The target is UPF0342 protein SAMN02745249_01401 from Carnobacteriaceae: MANIYDTANQLEGELREAEQYKALAKAYEEIRADEAASEVLTEFQALQQTLYEKQQAGEEISEEEALQAQNVSGKMTENELTMELMEKERALNQVLNDINGIIMKPVQDIYQG

The starting antibody Fv, numbered sequentially along each chain, is: VH: QVQLQESGPGLVKPSETLSLTCTVSGFSLSDYYDHWVRQAPGKGLEWLGVIKDDGKTHYNTPFTSRLTISVDTSKNQFSLKLSSVTAADTAVYYCARQDDDGDIHWGQGTLVTVSS VL: EIVLTQSPDFQSVTPKEKVTITCRASQSIWLGLHWYQQKPDQSPKLLIKHASFRASGIPSRFSGSGSGTDFTLTINSLEAEDAATYYCQQTFYKVWTFGQGTKLEIK

Predicted complex (target, then binder):
Amino acid sequence: MANIYDTANQLEGELREAEQYKALAKAYEEIRADEAASEVLTEFQALQQTLYEKQQAGEEISEEEALQAQNVSGKMTENELTMELMEKERALNQVLNDINGIIMKPVQDIYQG
Amino acid sequence: QVQLQESGPGLVKPSETLSLTCTVSGFSLSDYYDHWVRQAPGKGLEWLGVIKDDGKTHYNTPFTSRLTISVDTSKNQFSLKLSSVTAADTAVYYCARQDDDGDIHWGQGTLVTVSS
Amino acid sequence: EIVLTQSPDFQSVTPKEKVTITCRASQSIWLGLHWYQQKPDQSPKLLIKHASFRASGIPSRFSGSGSGTDFTLTINSLEAEDAATYYCQQTFYKVWTFGQGTKLEIK
Repeated sequence: MANIYDTANQLEGELREAEQYKALAKAYEEIRADEAASEVLTEFQALQQTLYEKQQAGEEISEEEALQAQNVSGKMTENELTMELMEKERALNQVLNDINGIIMKPVQDIYQG
Repeated sequence: QVQLQESGPGLVKPSETLSLTCTVSGFSLSDYYDHWVRQAPGKGLEWLGVIKDDGKTHYNTPFTSRLTISVDTSKNQFSLKLSSVTAADTAVYYCARQDDDGDIHWGQGTLVTVSS
Repeated sequence: EIVLTQSPDFQSVTPKEKVTITCRASQSIWLGLHWYQQKPDQSPKLLIKHASFRASGIPSRFSGSGSGTDFTLTINSLEAEDAATYYCQQTFYKVWTFGQGTKLEIK
């Protein structure tokens, strides 16, 4: 029986073959092979998670945390491998946003009439 | 604290090179980034480029062929050279230092007019 | 390439009113946004660091908020001396970008 979940599984398979997905995976593997880039990415991801958790809890970040975020952002943007990763993430996110827009259209049509 | 002052000729002829120096007084205890920004009369702020204390530079794309930023650490100065100027380069030029602690210190600005 | 778009370009406001100025980034810059005030013939003056932290000596009527792509500068009770042009600046990258400016006049 064809159903929306079978279609979603097919979409997953097609997404794994997309150029944007493959580019991100390659960029990530290049980072994992470089110790300096790996350290920068790990630091960025850890701080990003901490600030996200504070935002969800309604907690204010400190000025020291904001300065740390700026410093970590600087490291991410000055390293060629982590800059490449951010670019490939942006490209894949665009594809995902486009797909989400298509998926949400039926819901939007209900409220638009 | 850290203070910045721009100096250089206020009048430059078309096709010549605009040359400015920023003299920094006070002491920076941390790494820093030195920036040049300009503002044409009645217009917004335009970032030109940056030099890190290790000498590495980044320039705004429209200026990459004409712009050179350099440092002289012995004089606590950094400089701007913009070649082949036209009337469109008439602006107030600011230097600014961004400290590693997040503070940004601006110079007073100097008007440079490009005219025959 | 990061583009910062401010809104409005110009606003004429009555003293004591609340003023809101927005800055939208073309892609996420996390918390890397500063706000400046500039009066004629003066250098830019830093008001807000890292989206929400007032710089030293800035009156409490100035506040900032936002993260990611959407940022707001608020002046809660406008004073006559607040007539100026306001700029947002992205600092997520070391290559700076400025918004086009918002000119604020007092009625």

All structures and binding effects here come from computation rather than measurement.

Problem: VH D100 grazes target L67 and N71, while VL W30 rests against target F44, L47, Q48, L51 and A69. What is your verdict on VH D100K with VL W30L: a help, a hindrance, or neither?

Solution: A predicted help, and this mutant becomes the current lead. VH K100 has no lasting contact, while VL L30 trades target L47 for V72. The binder shifts, losing a salt bridge to target E63, and VL S26, Q27 and S28 gain hydrogen bonds. The smaller leucine may let this loop settle closer, though neither mutation is tested alone.

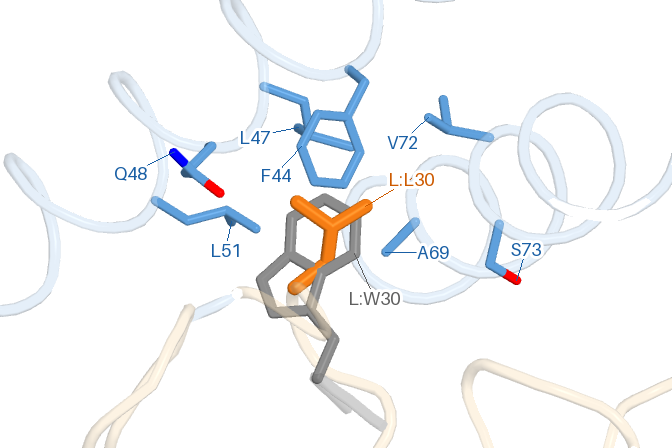
VL W30L, with the old side chain gray, the new one orange, and target residues including F44, L51 and V72 blue. These views use one predicted model apiece and draw its polar contacts as dashes; the text goes by what most predictions agree on, which may be fewer bonds.

Problem: VL Q27 hydrogen-bonds to the target's M86 backbone, and VL F92 lies against target F44, S73, M76, T77 and M86. Does VL Q27I with F92T bind less or more avidly than the current lead?

Solution: Far less avidly, by prediction. VL I27 touches target M86 and R90 but its side chain cannot hydrogen-bond, and VL T92 reaches only target S73. Losing either the polar bond or the aromatic cover could be responsible.

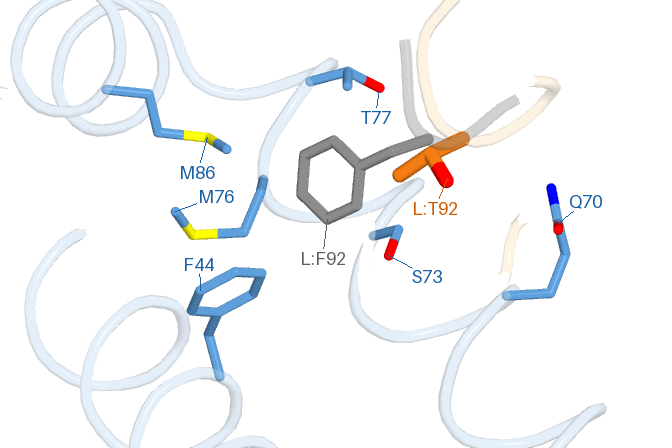
VL F92T beside target F44, S73, M76, T77 and M86.

Problem: VL S28 hydrogen-bonds to target Q48, and VL L31 touches target L51, A66 and A69. What would you expect from VL S28Q with L31F?

Solution: Expect much weaker binding. VL Q28 only brushes target Q48, and VL F31 meets target L51 and I61. The binder moves and loses its hydrogen bonds to target M86 and N93, suggesting that the larger side chains unseat the loop.

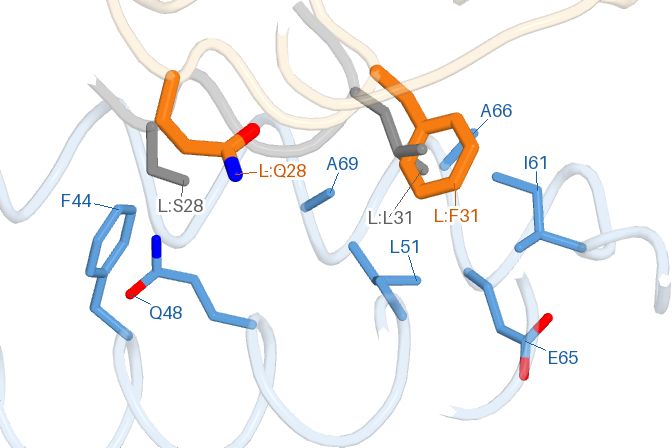
VL L31F and S28Q with target Q48, L51, I61, A66 and A69.

Problem: VL F92 covers the target patch around F44 and M76, while VL Y93 touches target T77 and M83. Is VL F92L with Y93N an improvement over the current lead?

Solution: No, it is predicted to be a long step backward. VL L92 keeps only target S73 and T77, and VL N93 skims target G74 and T77. Removing both rings probably leaves the target's methionines poorly covered.

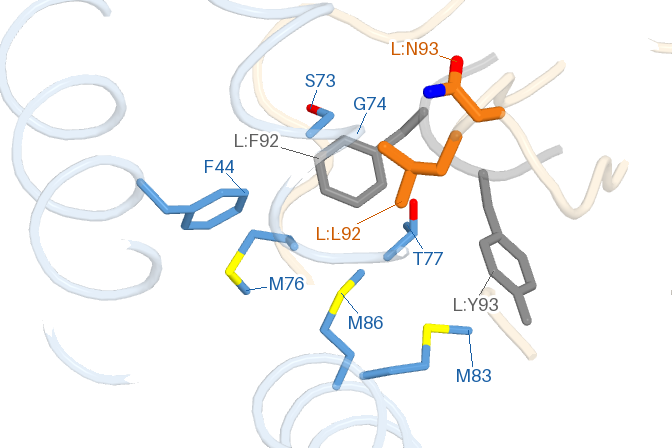
VL F92L and Y93N facing target F44, S73, M76, T77 and M83.

Problem: VL L30 sits among target F44, Q48, L51, A69 and V72, and VL H50 leans on target Q70. Is VL L30Y with H50S a help, a hindrance, or neither?

Solution: A severe hindrance in the prediction. The complex cannot be modelled reliably, so there are no contacts to explain the result. Tyrosine may fit the leucine's site badly, but its effect cannot be separated from the serine's.

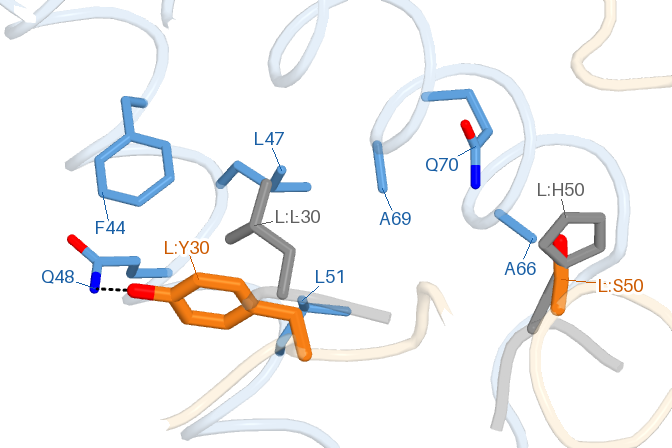
VL L30Y and H50S with target F44, L51, A69 and Q70.

Problem: VL H50 contacts target Q70, and VL S52 just reaches target I61. Would VL H50G with S52K bind less or more avidly than the current lead?

Solution: About equally avidly, as computed, so the current lead stays. Neither new residue holds a contact. VH K52 gains a salt bridge to target E78 and VL I2 meets target M86, while VL L30 and L31 lose some packing. These changes may cancel, and the histidine appears dispensable.

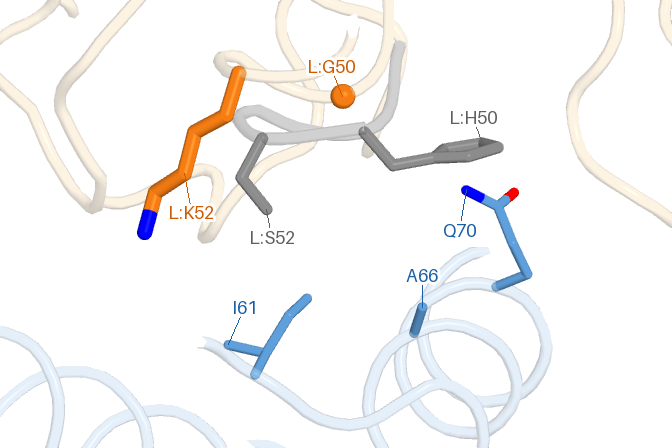
VL H50G and S52K near target I61, A66 and Q70.

Problem: VL L31 lies against target L51, A66 and A69, with VL H50 on target Q70. What would you expect if VL L31I and H50N were applied?

Solution: Expect stronger binding, and both mutations enter the current lead. VL I31 touches target I61, A66 and A69, while VL N50 only grazes target A66 and Q70. VL L30 loses some packing, but VH K52 pairs with target E78 and VL I2 meets target M86. The previous mutant makes those same gains without benefit, so branched isoleucine may suit this nonpolar patch, although asparagine could also contribute.

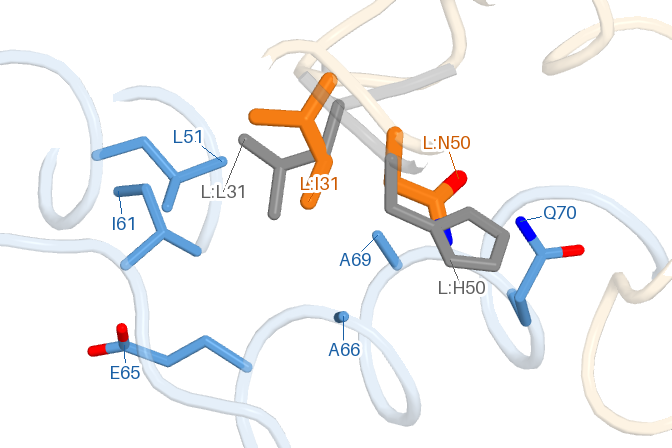
VL L31I and H50N beside target L51, I61, A66, A69 and Q70.

Problem: VL Y93 now rests on target M76, M83 and M86. VL K94 hydrogen-bonds to target Q70 and S73, and holds target T77 through packing and a backbone bond. Does VL Y93F with K94A improve on the current lead?

Solution: No, predicted binding falls sharply. VL F93 keeps the methionine contacts, but VL A94 retains only the backbone bond. Losing lysine's hydrogen bonds is a plausible cause, though the missing tyrosine hydroxyl may matter too.

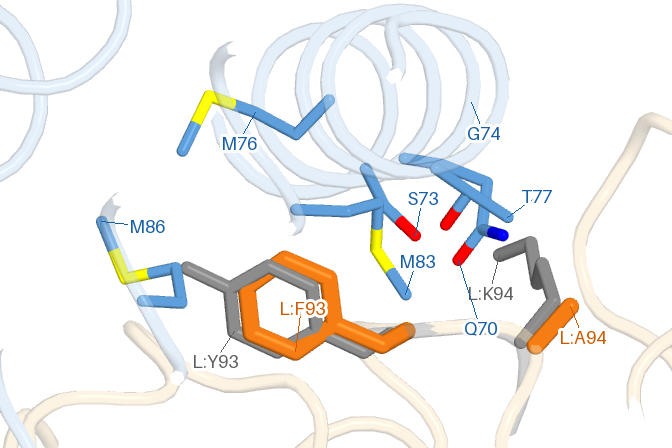
VL Y93F and K94A with target Q70, S73, M76, T77, M83 and M86.

Problem: VL F92 nestles against target F44, V72, S73 and M76, and its backbone hydrogen-bonds to that serine. What is your verdict on VL F92K: help, hindrance, or neither?

Solution: A major predicted hindrance, with no dependable placement of the binder. This largely nonpolar site probably cannot compensate for burying a charge in place of the ring.

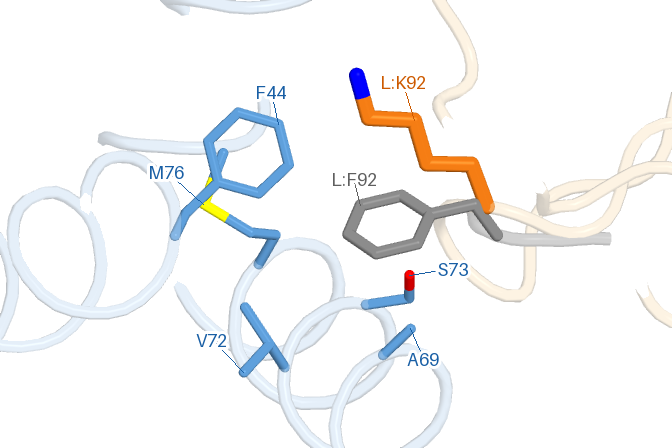
VL F92K with target F44, V72, S73 and M76.

Problem: VH H58 has no stable target contact, while VL F92 occupies the site by target F44 and M76. Does VH H58G with VL F92Y bind less or more avidly than the current lead?

Solution: Much less avidly, in the model. VL Y92 touches only target S73, and VH Y33 and K52 lose their bonds to target E78. The added hydroxyl may not fit the site, or the glycine may loosen the loop carrying VH K52.

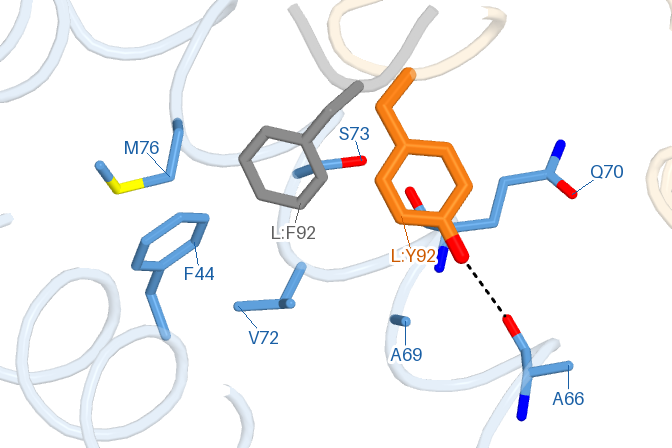
VL F92Y near target F44, Q70, V72, S73 and M76.

Problem: VL T91 makes only glancing contact with target S73. What would you expect from VL T91S?

Solution: Expect weaker binding. VL S91 grazes the same residue, yet VL I31 loses target I61 and VL K94 loses its hydrogen bond to target Q70. Threonine's methyl group may brace the neighbouring binding loops.

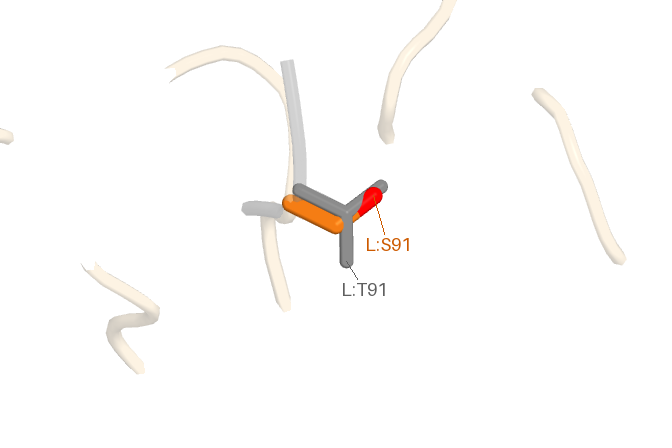
VL T91S, with no target residue close enough to be drawn.

Problem: VL F92 contacts target F44, V72, S73 and M76. Is VL F92P an improvement over the current lead?

Solution: No, it is a large predicted step backward. VL P92 touches only target S73, without the backbone hydrogen bond, and the VH bonds to target E78 disappear. Proline likely both underfills the site and distorts the loop.

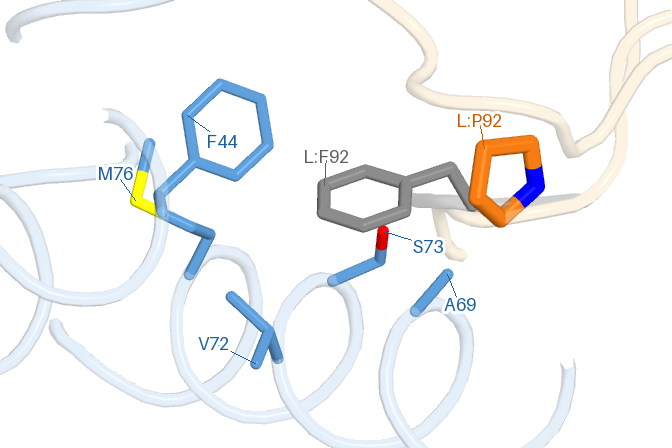
VL F92P facing target F44, V72, S73 and M76.

Problem: VL F92 combines packing around target F44 and M76 with a backbone bond to target S73. Would you call VL F92Q a help, a hindrance, or neither?

Solution: A hindrance, by prediction. VL Q92 keeps target F44, S73 and the backbone bond but loses target V72 and M76, and gains elsewhere do not compensate. Being long and uncharged, glutamine may partly mimic phenylalanine, which would explain a milder loss than with lysine or proline.

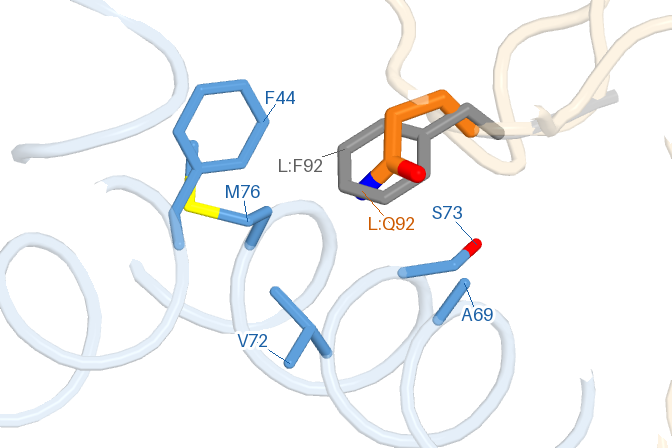
VL F92Q beside target F44, V72, S73 and M76.

Problem: VL S28 hydrogen-bonds to target Q48, and VL Y93 covers target M76, M83 and M86. Would VL S28Y with Y93K bind less or more avidly than the current lead?

Solution: Less avidly, as modelled. VL Y28 lies against target F44 and Q48 without the hydrogen bond, and VL K93 touches target T77 and M83. The salt bridge to target E78 also goes. Lysine probably covers methionines less well than a ring does, though either mutation could cause the loss.

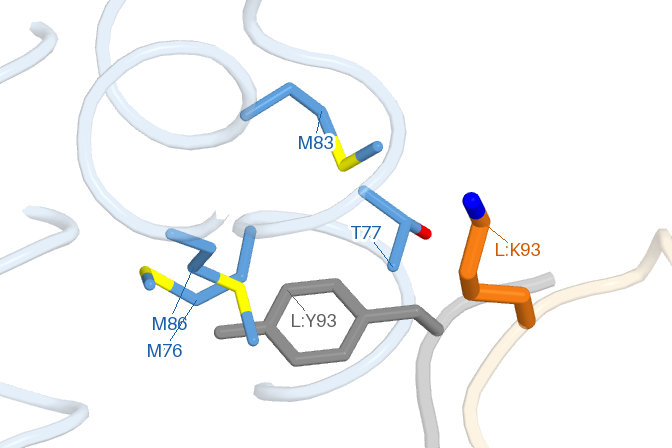
VL Y93K with target M76, T77, M83 and M86.

Problem: VL Q27 hydrogen-bonds to the target's M86 backbone and leans on target R90. What would you expect if VL Q27N were applied?

Solution: Expect stronger binding, making this mutant the current lead. VL N27 keeps both interactions and adds a hydrogen bond to target E89. The shorter side chain seems to place its amide where it can serve both hydrogen-bond partners.

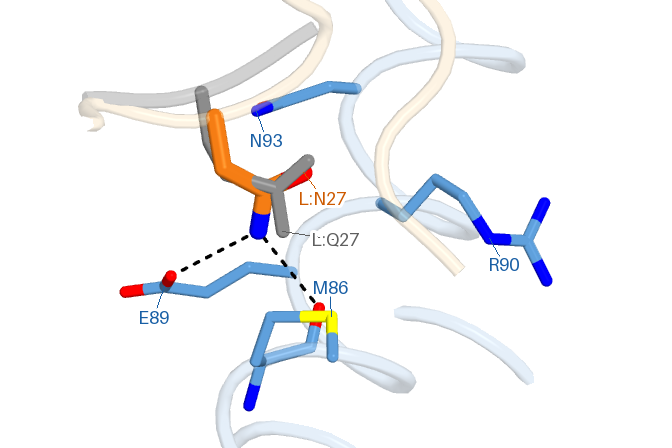
VL Q27N among target M86, E89, R90 and N93.

Problem: VL N27 engages target M86, E89 and R90, while VL L30 touches target F44, L47, Q48 and L51. Is VL N27H with L30W an improvement over the current lead?

Solution: No, it is predicted to be far worse, and no trustworthy binding geometry emerges. Tryptophan does fit at VL position 30 in the starting design, so its bulk is an incomplete explanation. The histidine, or the combination, may disrupt the loop.

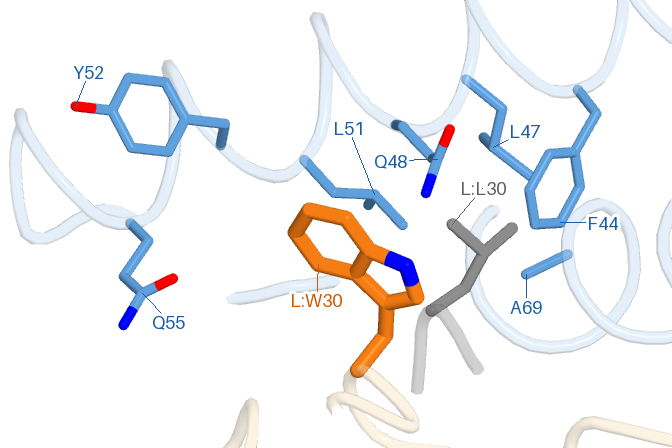
VL L30W with target F44, L47, Q48 and L51.

Problem: VL N27 hydrogen-bonds to target E89 and the M86 backbone, and VL Y93 rests on target M76, M83 and M86. What is your verdict on VL N27K with Y93F: help, hindrance, or neither?

Solution: A large computed hindrance. VL K27 forms a salt bridge with target E89 but gives up target M86 and R90, and VL F93 loses target M83. Hydrogen bonds to target E87 and N93 also vanish. A charge pair may be a poor substitute for that network, although VL Y93F, present in an earlier poor mutant too, may share the blame.

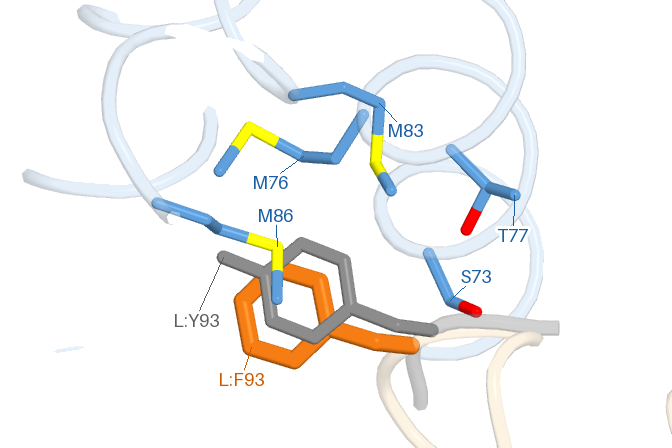
VL Y93F beside target M76, M83 and M86.

The best design overall carries VH D100K and VL Q27N, W30L, L31I and H50N. It has a confidently modelled interface and is predicted to bind far better than the start. Its sequence is: VH: QVQLQESGPGLVKPSETLSLTCTVSGFSLSDYYDHWVRQAPGKGLEWLGVIKDDGKTHYNTPFTSRLTISVDTSKNQFSLKLSSVTAADTAVYYCARQDKDGDIHWGQGTLVTVSS VL: EIVLTQSPDFQSVTPKEKVTITCRASNSILIGLHWYQQKPDQSPKLLIKNASFRASGIPSRFSGSGSGTDFTLTINSLEAEDAATYYCQQTFYKVWTFGQGTKLEIK

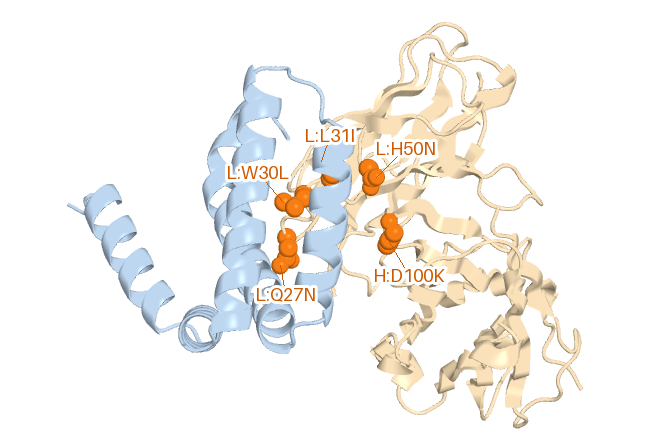
The whole final complex, with the target pale blue, the binder pale orange, and side chains that differ from the start as orange spheres.

What does this target want from a binder? The predictions favor closely fitted nonpolar side chains, supplied mostly by VL. The clearest preference is for phenylalanine at VL 92, against target F44, V72 and M76. Paired mutations also point to tyrosine at VL 93 over the target's methionines, leucine at VL 30 by target F44 and L51, and isoleucine at VL 31 by target I61 and A66.

Around that core, they favor polar groups with suitable reach: VL N27 to target E89 and the M86 backbone, VL S28 to target Q48, VL K94 to target Q70 and S73, and VH Y33 and K52 to target E78. They argue against replacing VL F92, crowding VL positions 28, 30 and 31 with large rings, or giving up these hydrogen bonds. They also disfavor trimming VL T91, which seems to support the interface while hardly meeting the target.